Mutating a minibinder against an archaeal thioredoxin

The target was a thioredoxin from unclassified Candidatus Bathyarchaeota, possibly one domain of the full protein. The site comprised a tryptophan-bearing loop, the adjoining helix and neighbouring loops with exposed backbone.

Target sequence: MEEDKELEKIRKKKLRKMMKKTTQNPEKEATAPSKPIEINDASFKETIQNNSLVVVDCWAPWCAPCRMVAPIIEELARDYAGRILFGKLNVDQNRKVATQYQLMSIPTLLIFKNGKLVDRIVGALPKERLEKKITPHLE

Starting 68-residue minibinder: MEKAYRLKYKGKTYLIVEAENENGEPWYYVREISEDEPDEFDADKMGWVALKIKRENLFEKVKEFIDQ

The two are predicted to dock like this:
Amino acid sequence: MEEDKELEKIRKKKLRKMMKKTTQNPEKEATAPSKPIEINDASFKETIQNNSLVVVDCWAPWCAPCRMVAPIIEELARDYAGRILFGKLNVDQNRKVATQYQLMSIPTLLIFKNGKLVDRIVGALPKERLEKKITPHLE
Amino acid sequence: MEKAYRLKYKGKTYLIVEAENENGEPWYYVREISEDEPDEFDADKMGWVALKIKRENLFEKVKEFIDQ
């Protein structure tokens, strides 16, 4: 009957969500980082390829607006541990990545989904503004 | 101390403030401001970005950034 088909759709949807969460990164969910990780030219490709959603905070030590964003990135890394991997990349020390993505403005958040750049967020924005731009990519 | 510039562009006002990286290379902080705000860099305010652009092309490059 129609009700049985609707229940099956709901169960399949729930199961798909659970399997997606479990199989994407079982190690990450169990021991996932709750702090931003350091990313450099050598680890960049592996990091974005092995994690379904990665947000890279591109910064420099002299950059005052970058320092305003840093504690927000720390909060987000805790809030989304196991679902979003946050990384930090110093653009002065990682020229290969900085050139590849033409990082001429900082702070810049690069958002990678399944190994592909899907968005970038430029400038020092409040946490709520950053969340609104990042969380649509979880779907 | 640091030179500041106002840019009115597409109905909005921007403050542009000279900065330097650790090597003395020029960068420019840019933020949209209301016209009543003072011409000073306040690092505690959100909305700032640092741009790697050359002085000779300052306003042209800031307009290009805004248009992205």

All structures and binding changes here were computed, and none was confirmed by measurement. Initially, binder G47, W48, A50 and K52 made backbone hydrogen bonds to target A124, I106 and M104, while other binder residues surrounded target W62, A64 and P65. Each variant was built on the running best, beginning with this design.

The first mutation, Y29R, replaced a strand tyrosine resting on target P65. Predicted binding was diminished. Arginine only grazed target W62, and binder A50 lost its contact there. A flexible, charged chain probably covered proline less well than a flat ring.

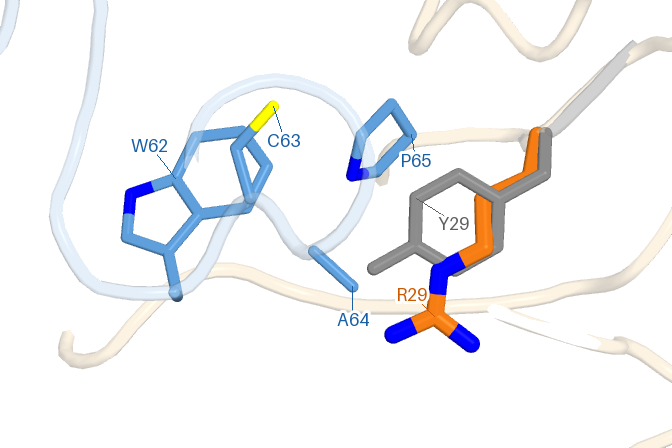
Y29R beside target W62, C63, A64 and P65, with the old side chain gray, the new one orange and target residues blue. Here and below, any dashes link polar atoms that lie close in one sampled model; the text goes by what most predictions agree on, which may be fewer bonds.

F41M changed a loop phenylalanine lying against target A64. The takeaway was that predicted binding deteriorated sharply. The binder could not be placed reliably, so any reason is tentative, but the rigid ring may have supported this loop.

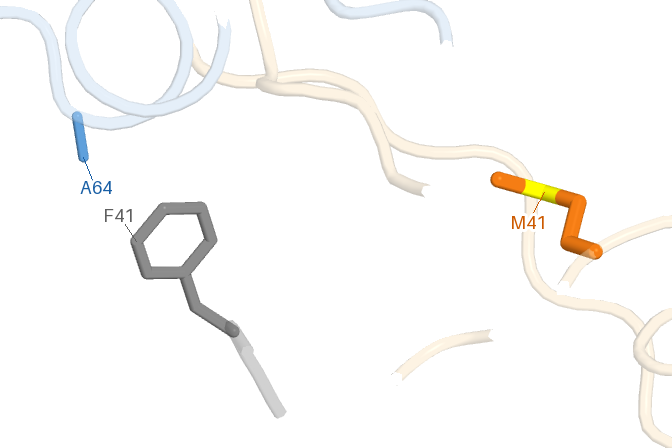
F41M near target A64, overlaid on the earlier design's pose.

M46I and A50P came together. Binder M46 touched target M68, A124, L125 and P126, while A50 touched target W62 and hydrogen-bonded to the I106 backbone. Relative to the running best, the pair greatly weakened the predicted association. No dependable pose emerged. Proline lacks the backbone NH used in strand pairing, a plausible cause, though neither mutation was isolated.

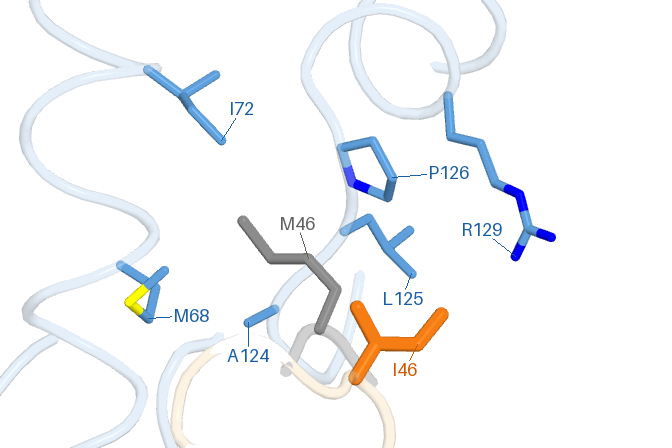
M46I with target M68, I72, A124, L125, P126 and R129.

Next came W48F with A50M. Binder W48 lay on target P65 and bonded to the A124 backbone, and A50 bonded to target I106. Modelled binding was greatly diminished. Both replacements merely skimmed the target, without those bonds. A smaller ring, a bulkier strand residue or both may have disturbed the pairing.

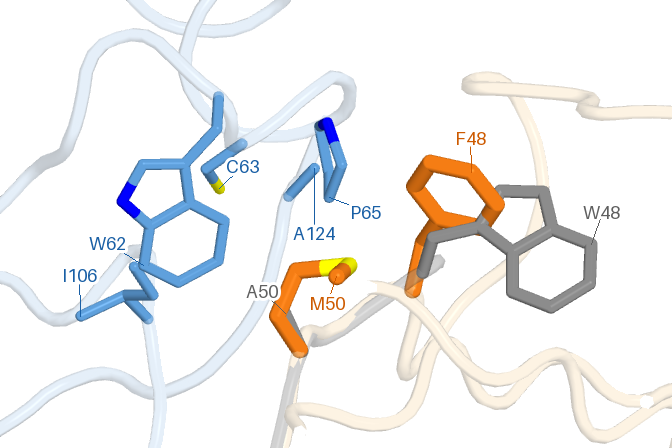
W48F and A50M with target W62, C63, P65, I106 and A124.

E22W replaced a loop glutamate lying against target W62. The takeaway was a steep deterioration in predicted binding. The model settled on no convincing arrangement, and the loop may have been unable to accommodate a large ring.

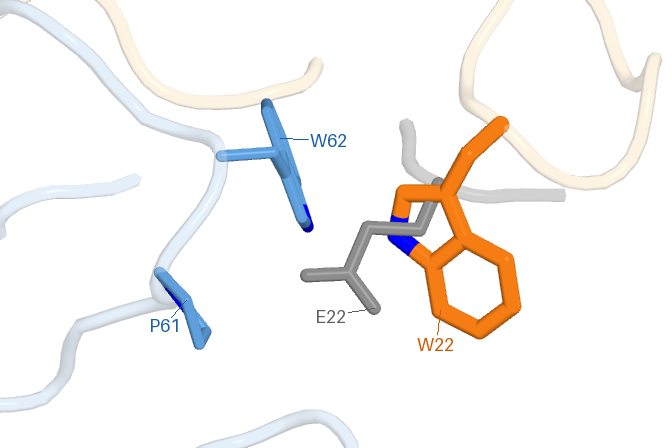
E22W near target P61 and W62, overlaid on the earlier design's pose.

E20D shortened a loop residue that only brushed target W62. Relative to the running best, the expected association was far weaker. Placement became uncertain, which so faint an original contact did not explain.

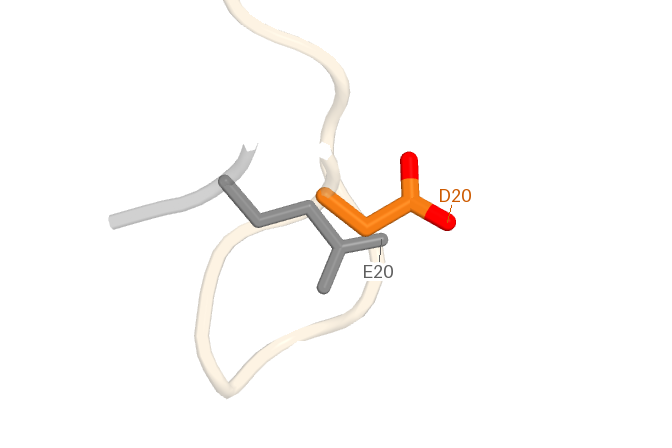
E20D overlaid on the earlier design's pose, with no target residue close enough to draw.

E22Y and F41Y altered the residues touching target W62 and A64, respectively. Computed binding was greatly diminished. There was no trustworthy pose to inspect. Both positions had also fared badly with other substitutions, so either could have been responsible.

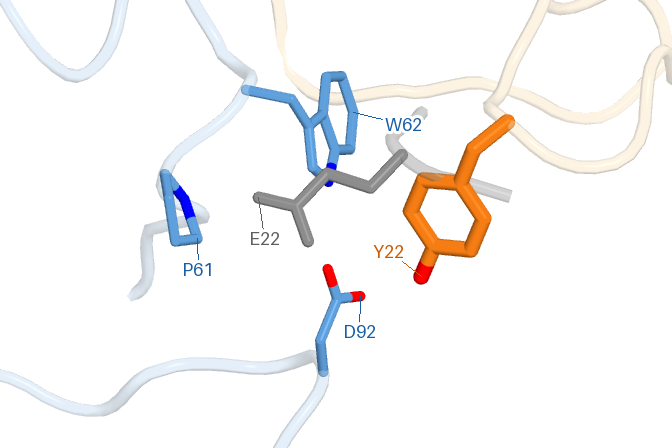
E22Y near target P61, W62 and D92, overlaid on the earlier design's pose.

Y29W enlarged the ring resting on target P65. The takeaway was that predicted binding deteriorated. Tryptophan reached both target A64 and P65, but binder A50 again lost target W62. Apparently the position needed something more specific than an aromatic surface.

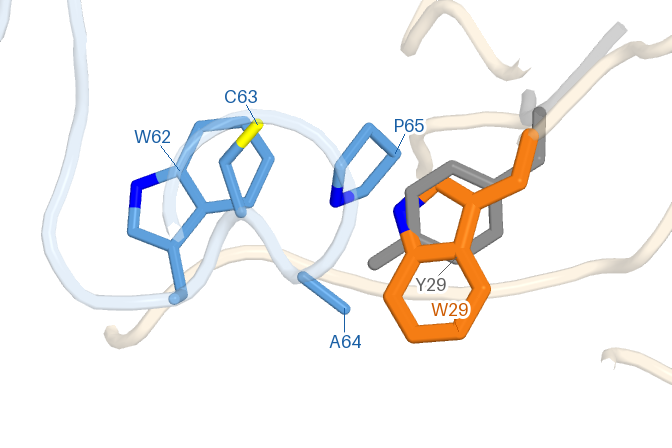
Y29W with target W62, C63, A64 and P65.

A43V changed a loop alanine that only grazed target A64 and M68. Relative to the running best, it strengthened the predicted association and was carried forward. Valine settled against target A64, P65 and M68, probably filling a nonpolar gap that alanine left open. Binder N23 gained a hydrogen bond to target D92, although binder M46 lost target M68.

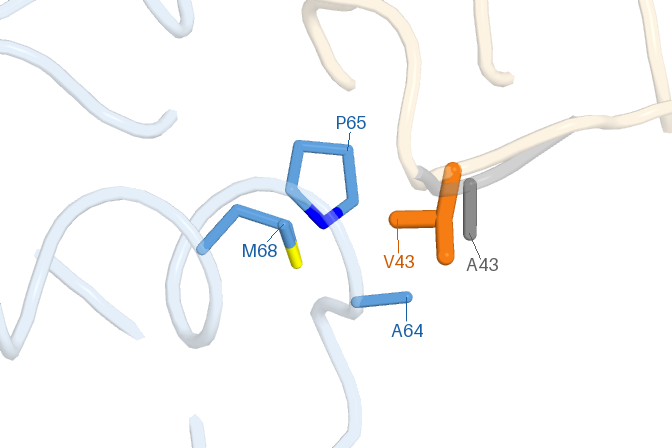
A43V with target A64, P65 and M68.

Y29F removed the hydroxyl from a tyrosine that now hydrogen-bonded to the backbone of target W62 and A64, besides touching P65. Predicted binding was diminished. Phenylalanine touched target W62 and P65 but could not make those bonds, and binder V43 lost target P65. This suggested that a well-placed hydroxyl mattered, consistent with the arginine and tryptophan results.

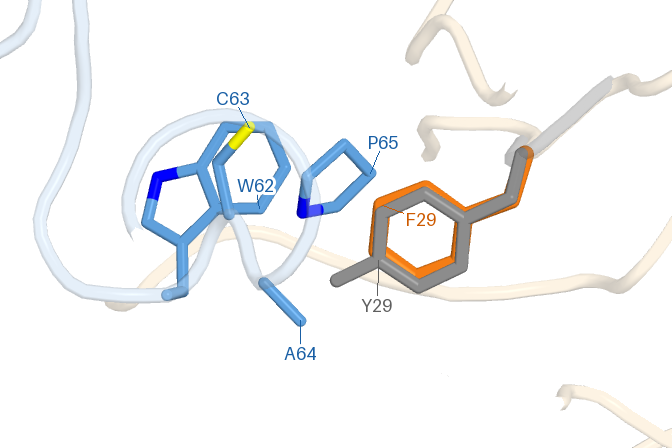
Y29F with target W62, C63, A64 and P65.

E20T was paired with V49I. Binder E20 brushed target W62, and V49 lay against target S105 and G123. The takeaway was that modelled binding deteriorated badly. Threonine made no steady contact, isoleucine touched target V122 instead, and binder N21 and N23 lost target W62 and D92, respectively. Either the loop change or extra bulk on the strand could have unsettled the fit.

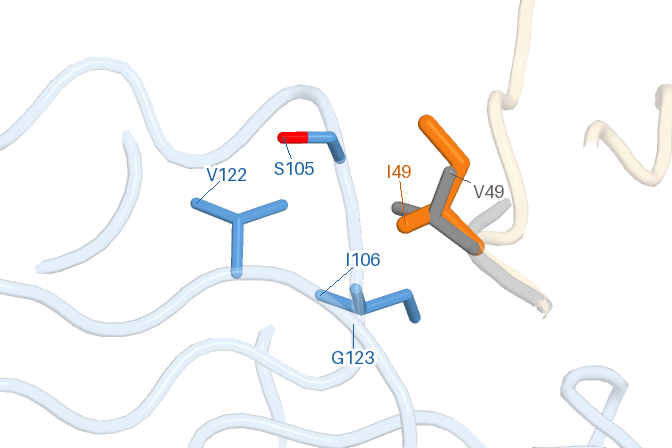
V49I with target S105, I106, V122 and G123.

F41T and M46I changed the ring on target A64 and the methionine on target A124, L125 and P126. Relative to the running best, they greatly weakened the predicted association. Isoleucine kept those neighbours, but threonine had no steady contact, and a new salt bridge from binder D44 to target R67 did not compensate. Losing the ring was a plausible cause, though M46I could have contributed.

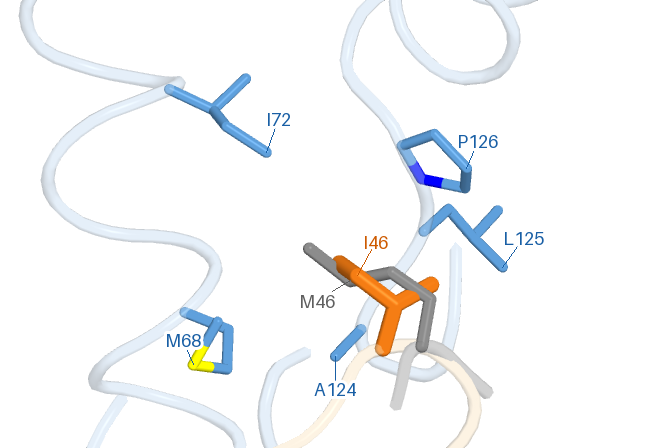
M46I with target M68, I72, A124, L125 and P126.

F65R replaced a binder helix residue touching target V122. Expected binding was greatly diminished. Arginine lay against target M104 and bonded to its backbone, but binder N21 and N23 lost their contacts with target W62 and D92. A charged side chain probably suited this nonpolar edge poorly.

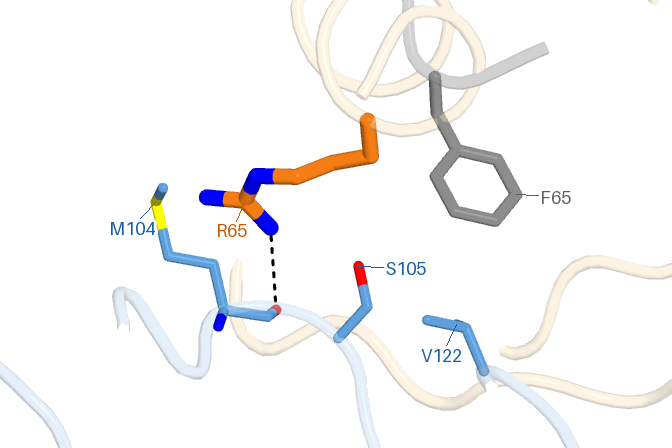
F65R with target M104, S105 and V122.

N23S and L51Y came together. Binder N23 hydrogen-bonded to target D92, and L51 lay on target S105. The takeaway was that predicted binding improved, and both were kept. Serine only brushed target W62, D92 and R95, tyrosine stayed on S105, and binder F65 moved from target V122 to M104. Binder E25 no longer sat near the like-charged target D92 and formed a salt bridge with target R95. Better charge pairing or the broader ring may have helped, but neither mutation was tested alone.

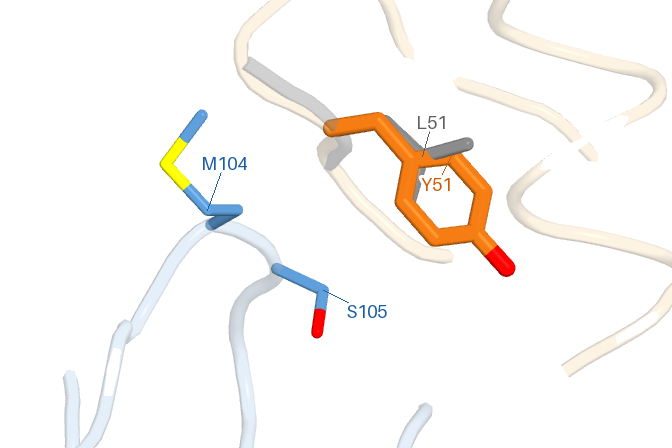
L51Y with target M104 and S105.

K52Q changed a strand lysine that touched target M104 and bonded to it backbone to backbone. Relative to the running best, the computed association was far weaker. The pose became unreliable. Glutamine could in principle make the same backbone bond, so lysine's length or charge may have mattered.

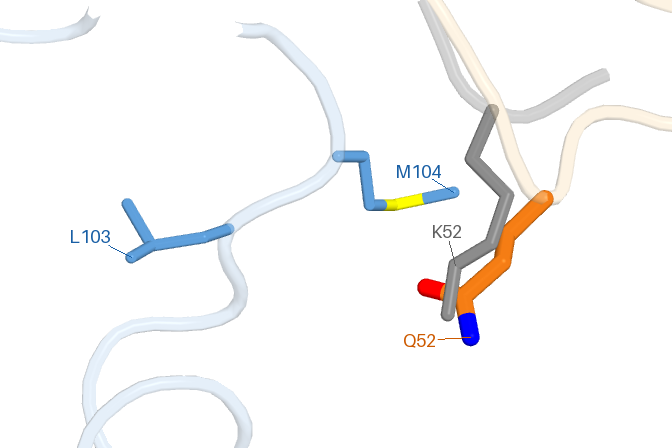
K52Q with target L103 and M104.

Y29H and D44E altered the tyrosine bonded to target W62 and A64 and an aspartate grazing target M68. Predicted binding was greatly diminished. Histidine kept only target P65, and glutamate still just grazed M68. The binder shifted, and its W27 lost target M104, S105 and I106. The missing tyrosine bonds were a likely factor, though D44E was not excluded.

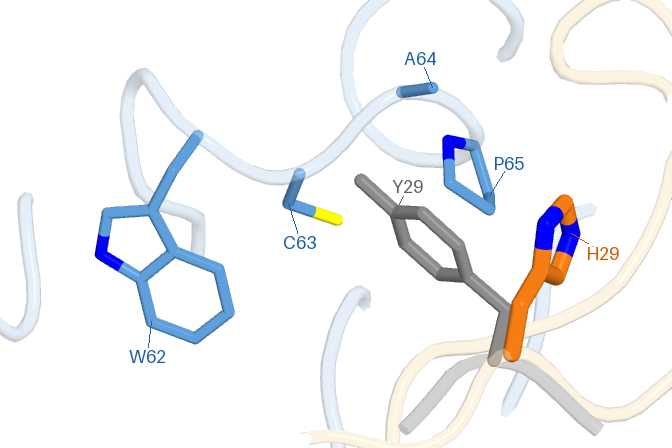
Y29H with target W62, C63, A64 and P65.

A19Y with Y29F changed an alanine brushing target W62 and the same hydrogen-bonding tyrosine. The takeaway was that predicted binding deteriorated sharply. Binder Y19 met target W62, and F29 touched target W62, C63 and P65 without the bonds. Binder W27, F41 and V43 lost target M104, A64 and P65, respectively. Added ring contact apparently could not replace the hydroxyl and may have crowded the site.

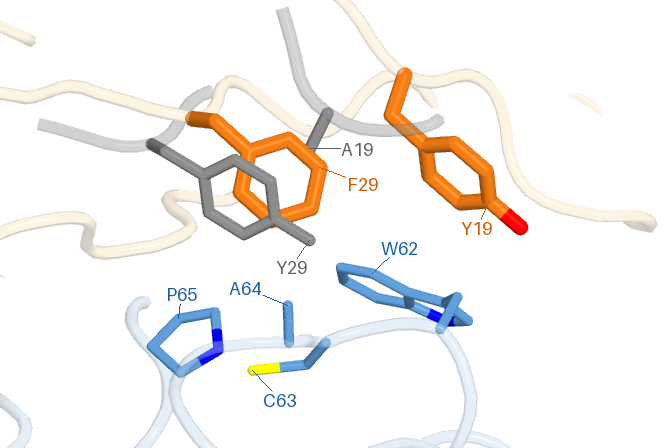
A19Y and Y29F with target W62, C63, A64 and P65.

The best design overall carried N23S, A43V and L51Y, and had a confidently modelled interface and better predicted binding than the start.

Final sequence: MEKAYRLKYKGKTYLIVEAENESGEPWYYVREISEDEPDEFDVDKMGWVAYKIKRENLFEKVKEFIDQ

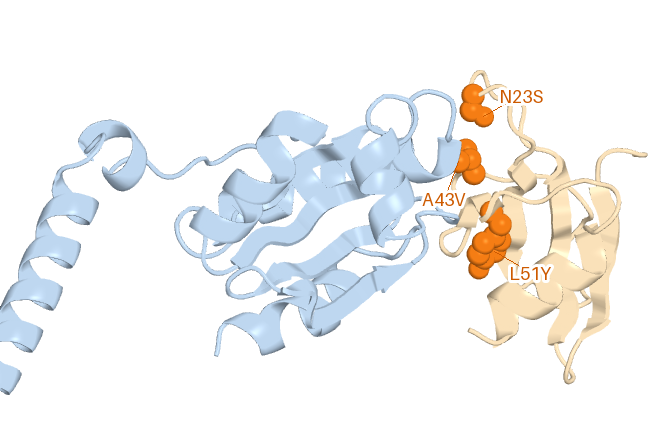
The final complex, with the target pale blue, the binder pale orange and side chains that differ from the start as orange spheres.

For this target, the predictions favored backbone pairing from binder G47, W48, A50 and K52 to target A124, I106 and M104, with alanine retained at 50 and lysine at 52. Around target W62, A64, P65 and M68, they favored aromatic W27, F41 and W48 on the binder, a compact nonpolar valine at 43, and tyrosine at 29 for both its ring and its hydroxyl. Binder M46 covered target A124 to P126, and F65 supplied nonpolar contact with target M104. Binder S23 and Y51 were favored as a pair, alongside E25 facing target R95.

The predictions argued against replacing binder Y29 or F41, putting a large ring at 22, shortening E20 or placing arginine at 65. Proline or extra bulk at 49 or 50 also looked risky, though that evidence came only from paired mutations.